Mutating a minibinder against a deoxynucleoside kinase domain

The target is a deoxynucleoside kinase domain-containing protein from Bdelloidea.

Target sequence: MLYNDPHRWGFTFQANAQMSLAKLHQQPAKAPVKVMERSIYSARYCFVENLYKNKILQPVEYEILKDCFEVLVSNDSCHLDLIVYLRTSPETCLERIKTRNRPEEHSITLDYLYQLHECHEQWLSSETRTMKTPVLIIDADQTREHVYSETNTHLINLASC

Starting binder sequence: LKKPSLVEIVDPVRTAIAMKLGAPFSDLIDYETAEDVYGENGLTDEEVQEIIDNLVRVMELRN

The predicted pose of the binder on its target:
């Protein structure tokens, strides 16, 4: 399995995830808006990138996943209309994970959280970010009241246009 | 008819957990899942519902 032998199973898990997420993007919805927690884009830019940076994926495996991603998104079949990024520093992430106090989460380290933060920033906050989908960045280091207020303020502003 | 507007909510805490523990590929966010994502940031169920309603309104207006 991925946790027991990530070098053996990392590619397989990501290839399967890529196909499953592509199907989810294309699945009809009953409502006019579908809200997703993970997309084929987060898999590509956070999961695959992290595995490659940590040398879990061989270069050829990484190139295959990138090429397959490009094919899957090339016809607008995996369209994404808005991303809401709850931007959270690695230190705040660690504090919140510790507050959850789940035994299986105890292995999450600050160094690992910095690696993921870099992936998120390159994907969503960089001046050269990798996709054209609008990104709403919310400072989620702040209090609950601020996160709520900032999110609604941005959404109200978008609706006013 | 018209394909639905798709919105991704990116929560780095939940992403870190999912990546470390091997996330399930079932990641459609319905109202219960949205409560989990915003609830990790301390919002009440009513605050989350208002945010979701505003998301729906914005996406409908933008077509």
């Amino acid at each position: 399995m991925l946790y027991n032998d990530p070098h053996r199973w990392g590619f397989t898990f990501q290839a399967n995830a890529q196909m499953s997420l592509a199907k989810l993007h294309q699945q009809p919805a009953k409502a006019p808006v579908k809200v997703m927690e993970r997309s084929i884009y987060s898999a590509r830019y956070c999961f695959v990138e992290n595995l490659y940076k940590n040398k879990i994926l061989q270069p050829v495996e990484y190139e295959i996943l990138k090429d397959c991603f490009e094919v899957l998104v090339s016809n607008d079949s995996c369209h994404l209309d808005l991303i809401v990024y709850l931007r959270t520093s690695p230190e705040t992430c660690l504090e919140r994970i510790k507050t959850r106090n789940r035994p299986e989460e105890h292995s999450i380290t600050l160094d690992y959280l910095y690696q993921l933060h870099e992936c998120h920033e390159q994907w969503l906050s960089s001046e050269t970010r990798t996709m054209k989908t609008p990104v709403l960045i919310i400072d989620a280091d702040q209090t609950r009241e601020h996160v709520y207020s900032e999110t609604n303020t941005h959404l109200i502003n978008l609706a006013s246009c | 008819l018209k394909k639905p507007s798709l919105v991704e909510i990116v929560d780095p805490v939940r992403t870190a957990i999912a990546m470390k523990l091997g996330a399930p590929f079932s990641d459609l966010i319905d109202y219960e899942t949205a409560e989990d994502v915003y609830g990790e940031n301390g919002l009440t169920d009513e605050e989350v519902q208002e945010i979701i309603d505003n998301l729906v309104r914005v996406m409908e207006l933008r077509n």

Every structure described here, and every rise, fall or lack of change in binding, is a computational estimate rather than a measurement.

Round 1. Is I9W+V37Y predicted to strengthen the binder's hold on the target?

Result: No, predicted binding stays about the same. On the binder's strand, W9 keeps the backbone hydrogen bond to target M36 and the packing on L86, while trading target V35 for V84 and T151. In the binder's second helix, Y37 only grazes target E37, which valine packed against. The extra bulk brings no net benefit, and the starting design remains the parent sequence.

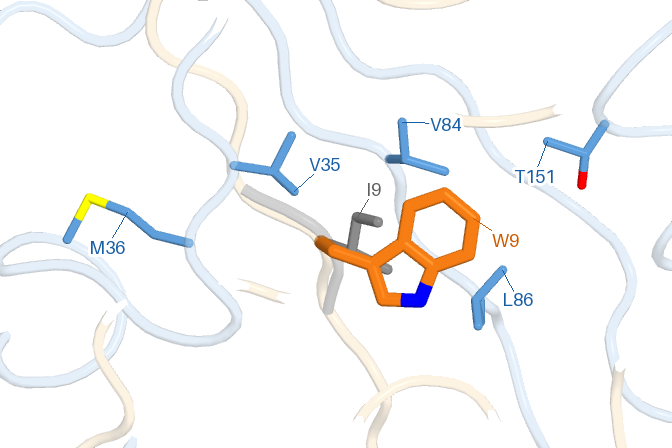
I9W near target V35, M36, V84, L86 and T151, with the old side chain gray, the new one orange and target residues blue. Dashes in these pictures mark polar contacts in a single prediction; a bond that most other predictions lack is treated as absent in the text.

Round 2. Does the model have the L6Q+T33I variant binding less or more avidly than the parent sequence?

Result: More avidly, by prediction. The strand's L6 packed against target H25, K34, M36 and L80. Q6 still packs on K34 and L80, and its amide hydrogen-bonds to target H25 and the backbone of S77 and H79. In the second helix, I33 packs on target V35, M36 and E37, where threonine had no steady contact. Either change could explain the gain, and both are carried forward.

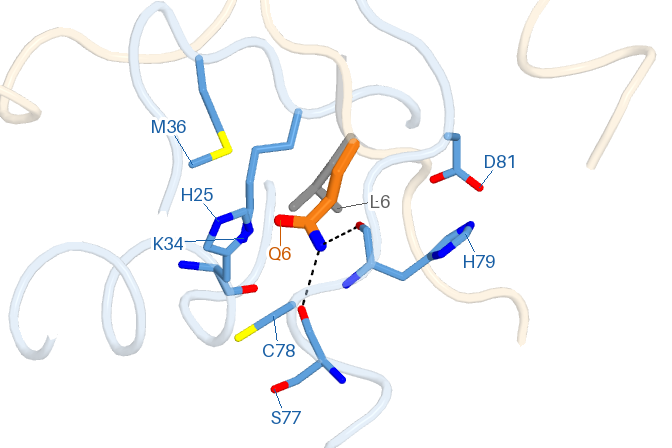
L6Q near target H25, K34, S77, H79 and D81.

Round 3. Is E8F+L28N+D30F expected to lose or gain affinity?

Result: It loses predicted affinity. The strand's E8 hydrogen-bonds to target S39 and S42. F8 occupies the same site and packs on target W123, but a phenyl ring cannot make those bonds, which probably costs binding. Binder loop positions 28 and 30 have little contact before or after. The parent sequence stays.

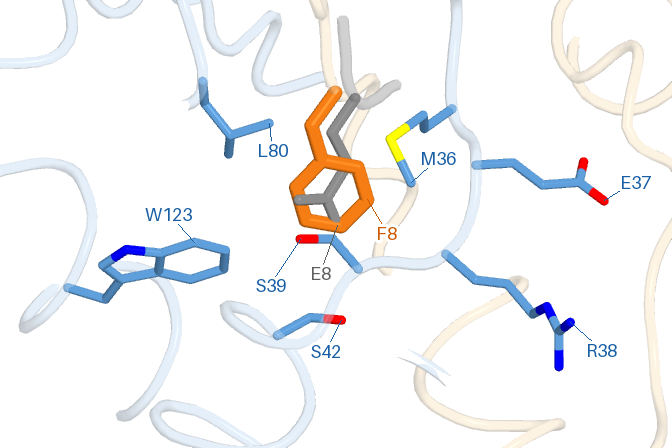
E8F near target R38, S39, S42, L80 and W123.

Round 4. Does M19T+E47Y make the modelled association less stable?

Result: Yes, it is predicted to be less stable. In the binder's first helix, M19 reaches target F47, N50, Y112 and L116, while the shorter threonine keeps only F47 and Y112. In the third helix, Y47 packs on target R144 and V147 but gives up glutamate's salt bridge to R144. Either loss may matter, and neither mutation is kept.

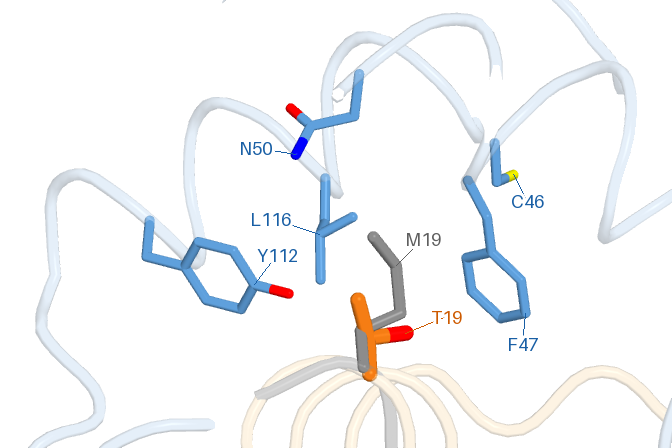
M19T near target F47, N50, Y112 and L116.

Round 5. Does E8T+A16N strengthen predicted binding?

Result: No, predicted binding is far weaker, and the binder cannot be placed reliably. Threonine may be too short to replace E8's bonds to the target serines. Asparagine may crowd the spot where the first helix's A16 makes a backbone hydrogen bond to target Y112. Both ideas rest on the parent sequence, which is retained.

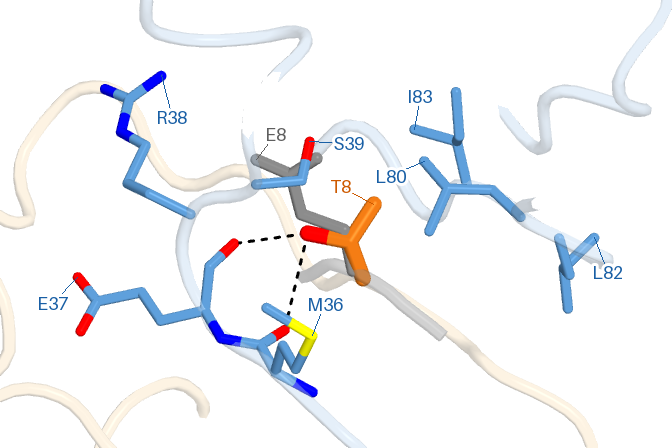
E8T near target E37, R38, S39 and L80.

Round 6. Should we expect R14N+Y31V+V37Y to bind less or more avidly than the parent sequence?

Result: Less avidly, in the model. N14, in the first helix, lacks the charge behind arginine's salt bridge to target E37. In the second helix, Y31 lay against target A31 and V35, whereas valine only brushes A31. Binder position 37 stays peripheral. The lost charge pair and packing are plausible causes, and the set is dropped.

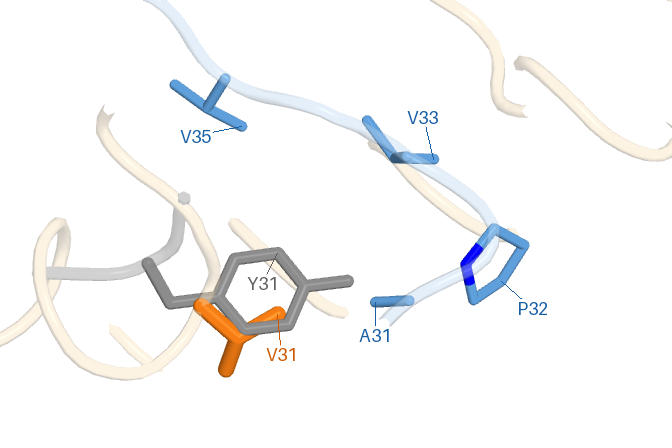
Y31V near target A31, P32, V33 and V35.

Round 7. Does computed affinity fall or rise with E8K+D30A+V37I+E60Y?

Result: It falls sharply, and no trustworthy complex is predicted. Binder positions 30, 37 and 60 had only glancing contacts, so suspicion rests on K8, which would put a positive charge beside target R38 in place of a hydrogen-bond acceptor. Every variant replacing E8 has fared worse, though each carries other mutations. The parent sequence is unchanged.

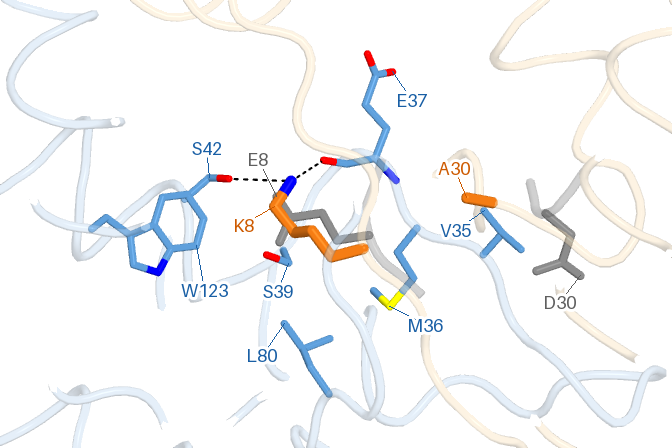
E8K and D30A with target V35, E37, S39, S42 and W123.

Round 8. Is T15D+P24A+Y38F+V58A predicted to destabilize the association?

Result: No, the modelled association becomes more stable. In the first helix, D15 keeps threonine's packing on target F47 and H120, and its carboxylate adds a salt bridge to R38 and a hydrogen bond to H120. The other mutations shed contacts: the loop's A24 loses target F13, the second helix's F38 loses V147 but keeps L86, and the third helix's A58 loses L155. D15 is thus the likeliest contributor, though it is not tested alone. This variant becomes the parent sequence.

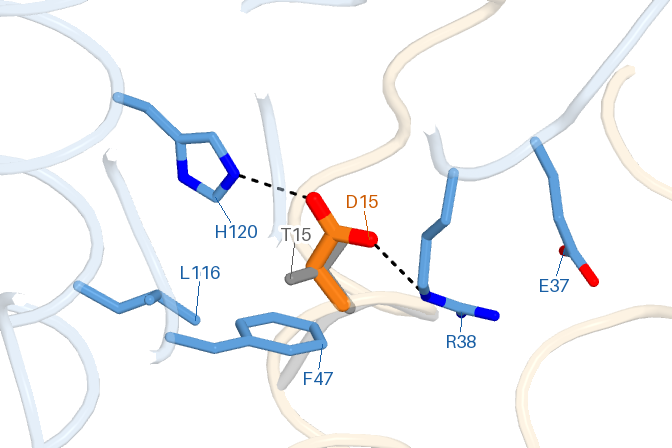
T15D near target R38, F47, L116 and H120.

Round 9. Does P12M+I29V+F38L tighten binding in the model?

Result: No, predicted binding is much weaker, with no dependable binding position. In the parent sequence, P12 sits at the start of the first helix against target Y85, L86 and T88, the loop's I29 touches target L24, Q27 and K34, and F38 rests on target L86. Losing proline's rigidity or shrinking the other side chains could loosen the fit, but the cause is unresolved. None is kept.

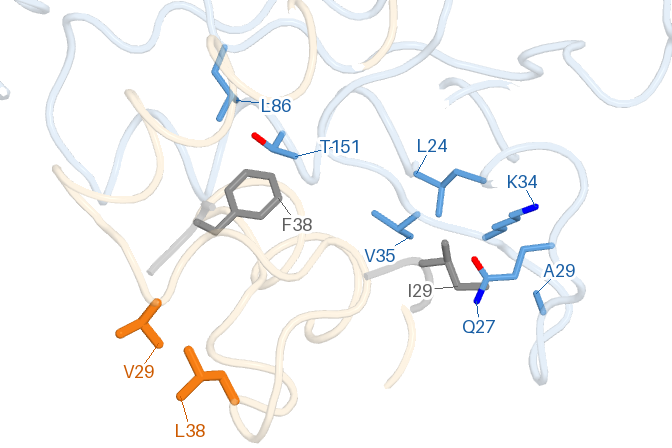
I29V and F38L, with the variant laid onto the earlier design's pose, near target L24, Q27, K34 and L86.

Round 10. Is E47A+E50K+L55S predicted to bind less or more avidly than the parent sequence?

Result: Less avidly, and the modelled binder shifts. All these mutations lie in its third helix. A47 loses the salt bridge to target R144, K50 loses the hydrogen bond to target Y148, and the small, polar S55 gives up leucine's packing on target V33 and L155. Together they probably unseat this helix. The parent sequence stands.

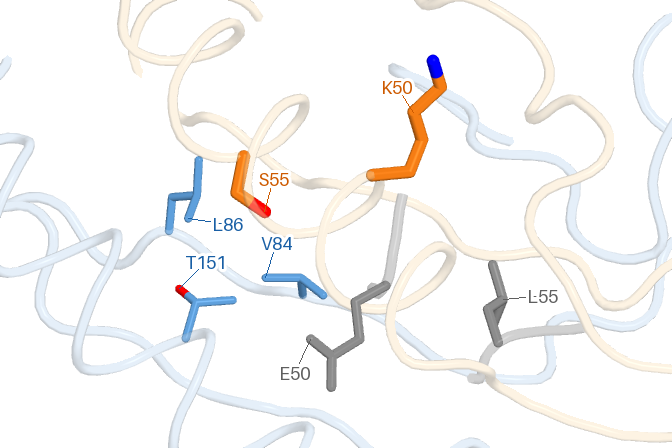
L55S and E50K, with the old binder laid onto the new pose, near target V84, L86 and T151.

Round 11. Would A34G+E47L+L55Q+R62Q lose or gain predicted affinity?

Result: It loses predicted affinity, and the binder again moves. In its third helix, L47 abandons target R144 and Y148, Q55 leaves V33 and L155, and Q62 leaves L158. Glycine at binder position 34 removes a faint contact and may weaken the second helix. The repeated changes at 47 and 55 suggest that charge at one and a nonpolar side chain at the other matter. The variant is discarded.

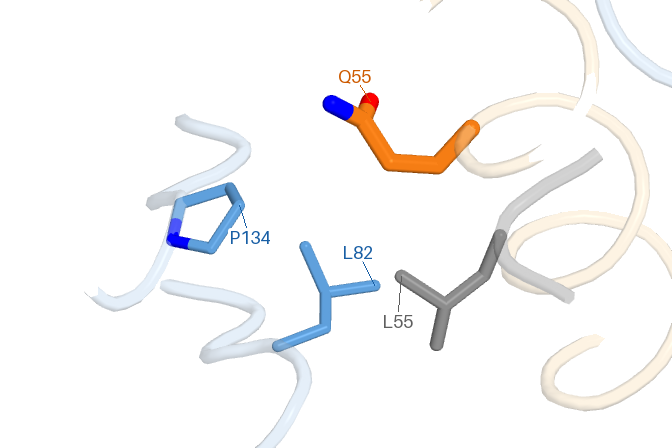
L55Q, with the old binder laid onto the new pose, near target L82 and P134.

Round 12. Does V13E+L21R+A23I lower the computed stability of the complex?

Result: No, it is predicted to be more stable. In the first helix, V13 packed on target C93, R96 and I97. E13 keeps C93 and I97, and its charged tip forms a salt bridge with target R100. R21 largely loses leucine's contact with target E104, and the loop's I23 merely skims target R38. The new charge pair may explain the gain, and the whole set joins the parent sequence.

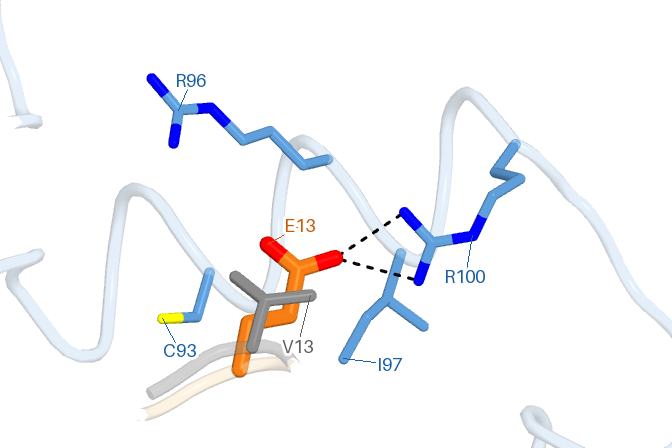
V13E near target C93, R96, I97 and R100.

Round 13. Is Q6I+M19F+V37A+F38Y expected to strengthen binding?

Result: No, predicted binding drops steeply. I6 keeps its backbone bonds to target D81, but its nonpolar side chain cannot hydrogen-bond to target H25, S77 or H79. Y38 loses phenylalanine's packing on target L86 and T151. F19 keeps methionine's partners and adds target Y112, while A37 loses only a faint contact. Binder positions 6 and 38 are the clearest suspects, and nothing is carried forward.

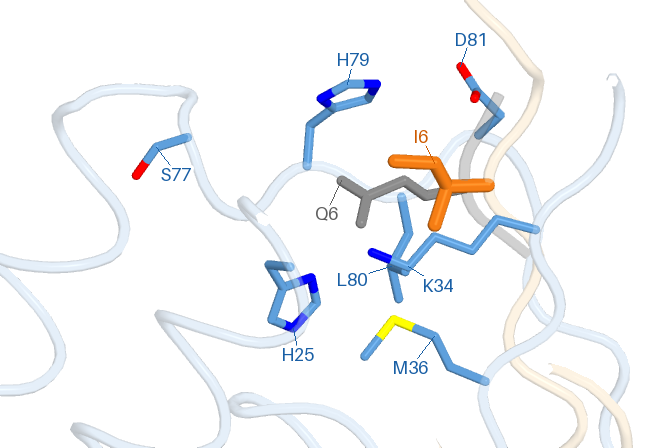
Q6I near target H25, K34, S77, H79 and D81.

Round 14. In the model, does the F25H variant bind less or more avidly than the parent sequence?

Result: More avidly, as predicted from this mutation alone. In the loop after the binder's first helix, F25 packed against target S20. The smaller H25 hydrogen-bonds to that serine and packs on target L21 and L24, suggesting a better fit against this target helix. F25H enters the parent sequence.

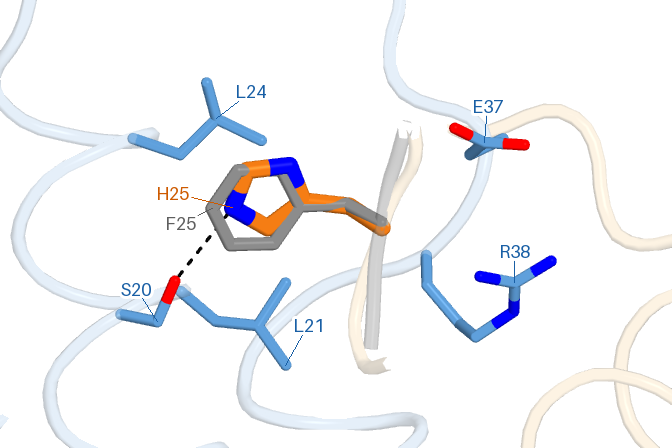
F25H near target S20, L21 and L24.

Round 15. Is V37I+N41Y+L61A predicted to lose or gain affinity?

Result: It gains predicted affinity. In the second helix, N41 had only fleeting contacts, whereas tyrosine's ring packs on target L86, A140 and V147. The longer I37 reaches target E37, and the third helix's A61 keeps leucine's contact with target A159. Broader nonpolar packing is a reasonable explanation, though no single mutation can be credited. All are kept.

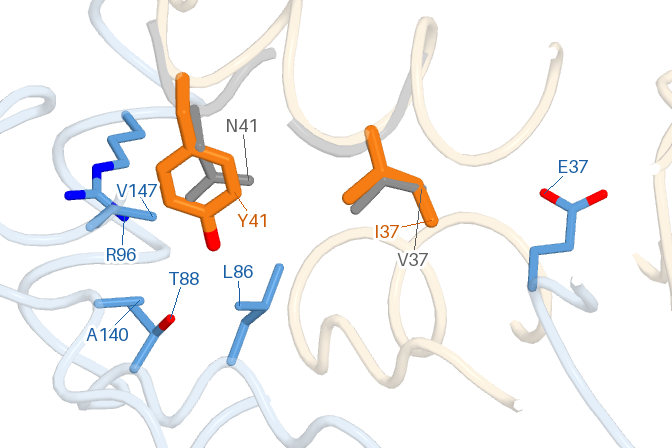
N41Y and V37I near target E37, L86, A140 and V147.

Round 16. Does F38W make the predicted association less stable?

Result: No, predicted stability is about the same. Like the binder's F38, tryptophan packs on target L86, but it loses V147. The larger ring appears to be tolerated without adding anything, so F38 stays.

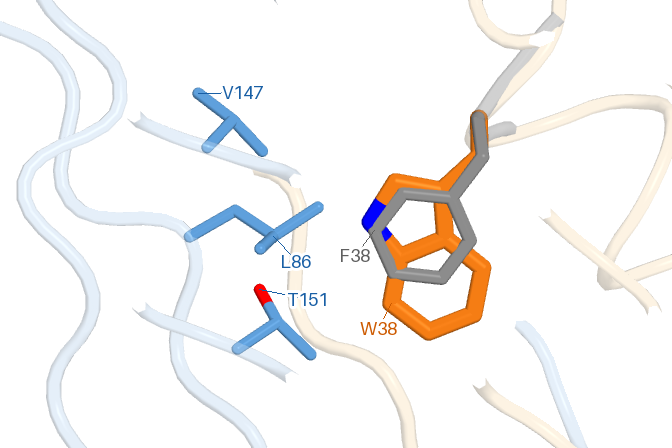
F38W near target L86, V147 and T151.

Round 17. Does H25L strengthen computed binding?

Result: No, predicted binding is about the same. Leucine loses the hydrogen bond to target S20 but packs on S20, L21 and L24. That bond therefore seems dispensable, and histidine's advantage over phenylalanine may come from size and fit. The binder keeps H25.

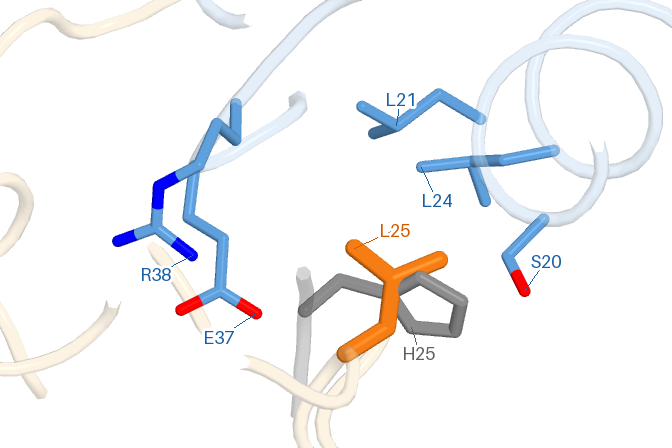
H25L near target S20, L21 and L24.

The best design overall comes from round 15, and is predicted to bind far better than the start. It carries L6Q+V13E+T15D+L21R+A23I+P24A+F25H+T33I+V37I+Y38F+N41Y+V58A+L61A.

Final binder sequence: LKKPSQVEIVDPERDAIAMKRGIAHSDLIDYEIAEDIFGEYGLTDEEVQEIIDNLVRAMEARN

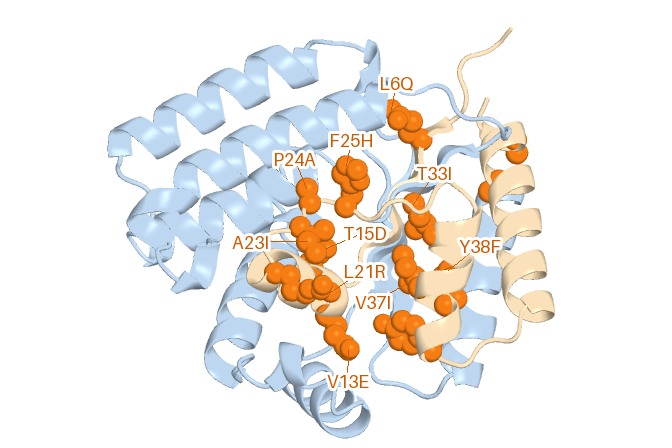
The whole final complex, with the target pale blue, the binder pale orange and side chains that differ from the start as orange spheres.

The predictions favor a binder whose strand, positions 5 to 10, pairs through its backbone with target K34 to M36 and D81 to L86. On that strand, they favor glutamine at 6 for target H25 and the nearby backbone, and glutamate at 8 for target S39 and S42. They also favor charge pairing: acidic binder residues at 13, 15 and 47 for target R100, R38 and R144, and arginine at 14 for target E37.

For packing, the favored binder has proline at 12, a long nonpolar side chain at 19, and a medium-sized one, histidine or leucine, at 25. It has isoleucine at 33, aromatic rings at 31, 38 and 41, and leucine at 55 against target V33 and L155.

The predictions argue against replacing the binder's E8, removing the polar group of Q6, shortening M19, or stripping the third helix of its acidic and nonpolar contacts. Tryptophan at binder position 9 or 38 shows no benefit. Apart from the single mutations at 25 and 38, these preferences are inferred from mutations made together.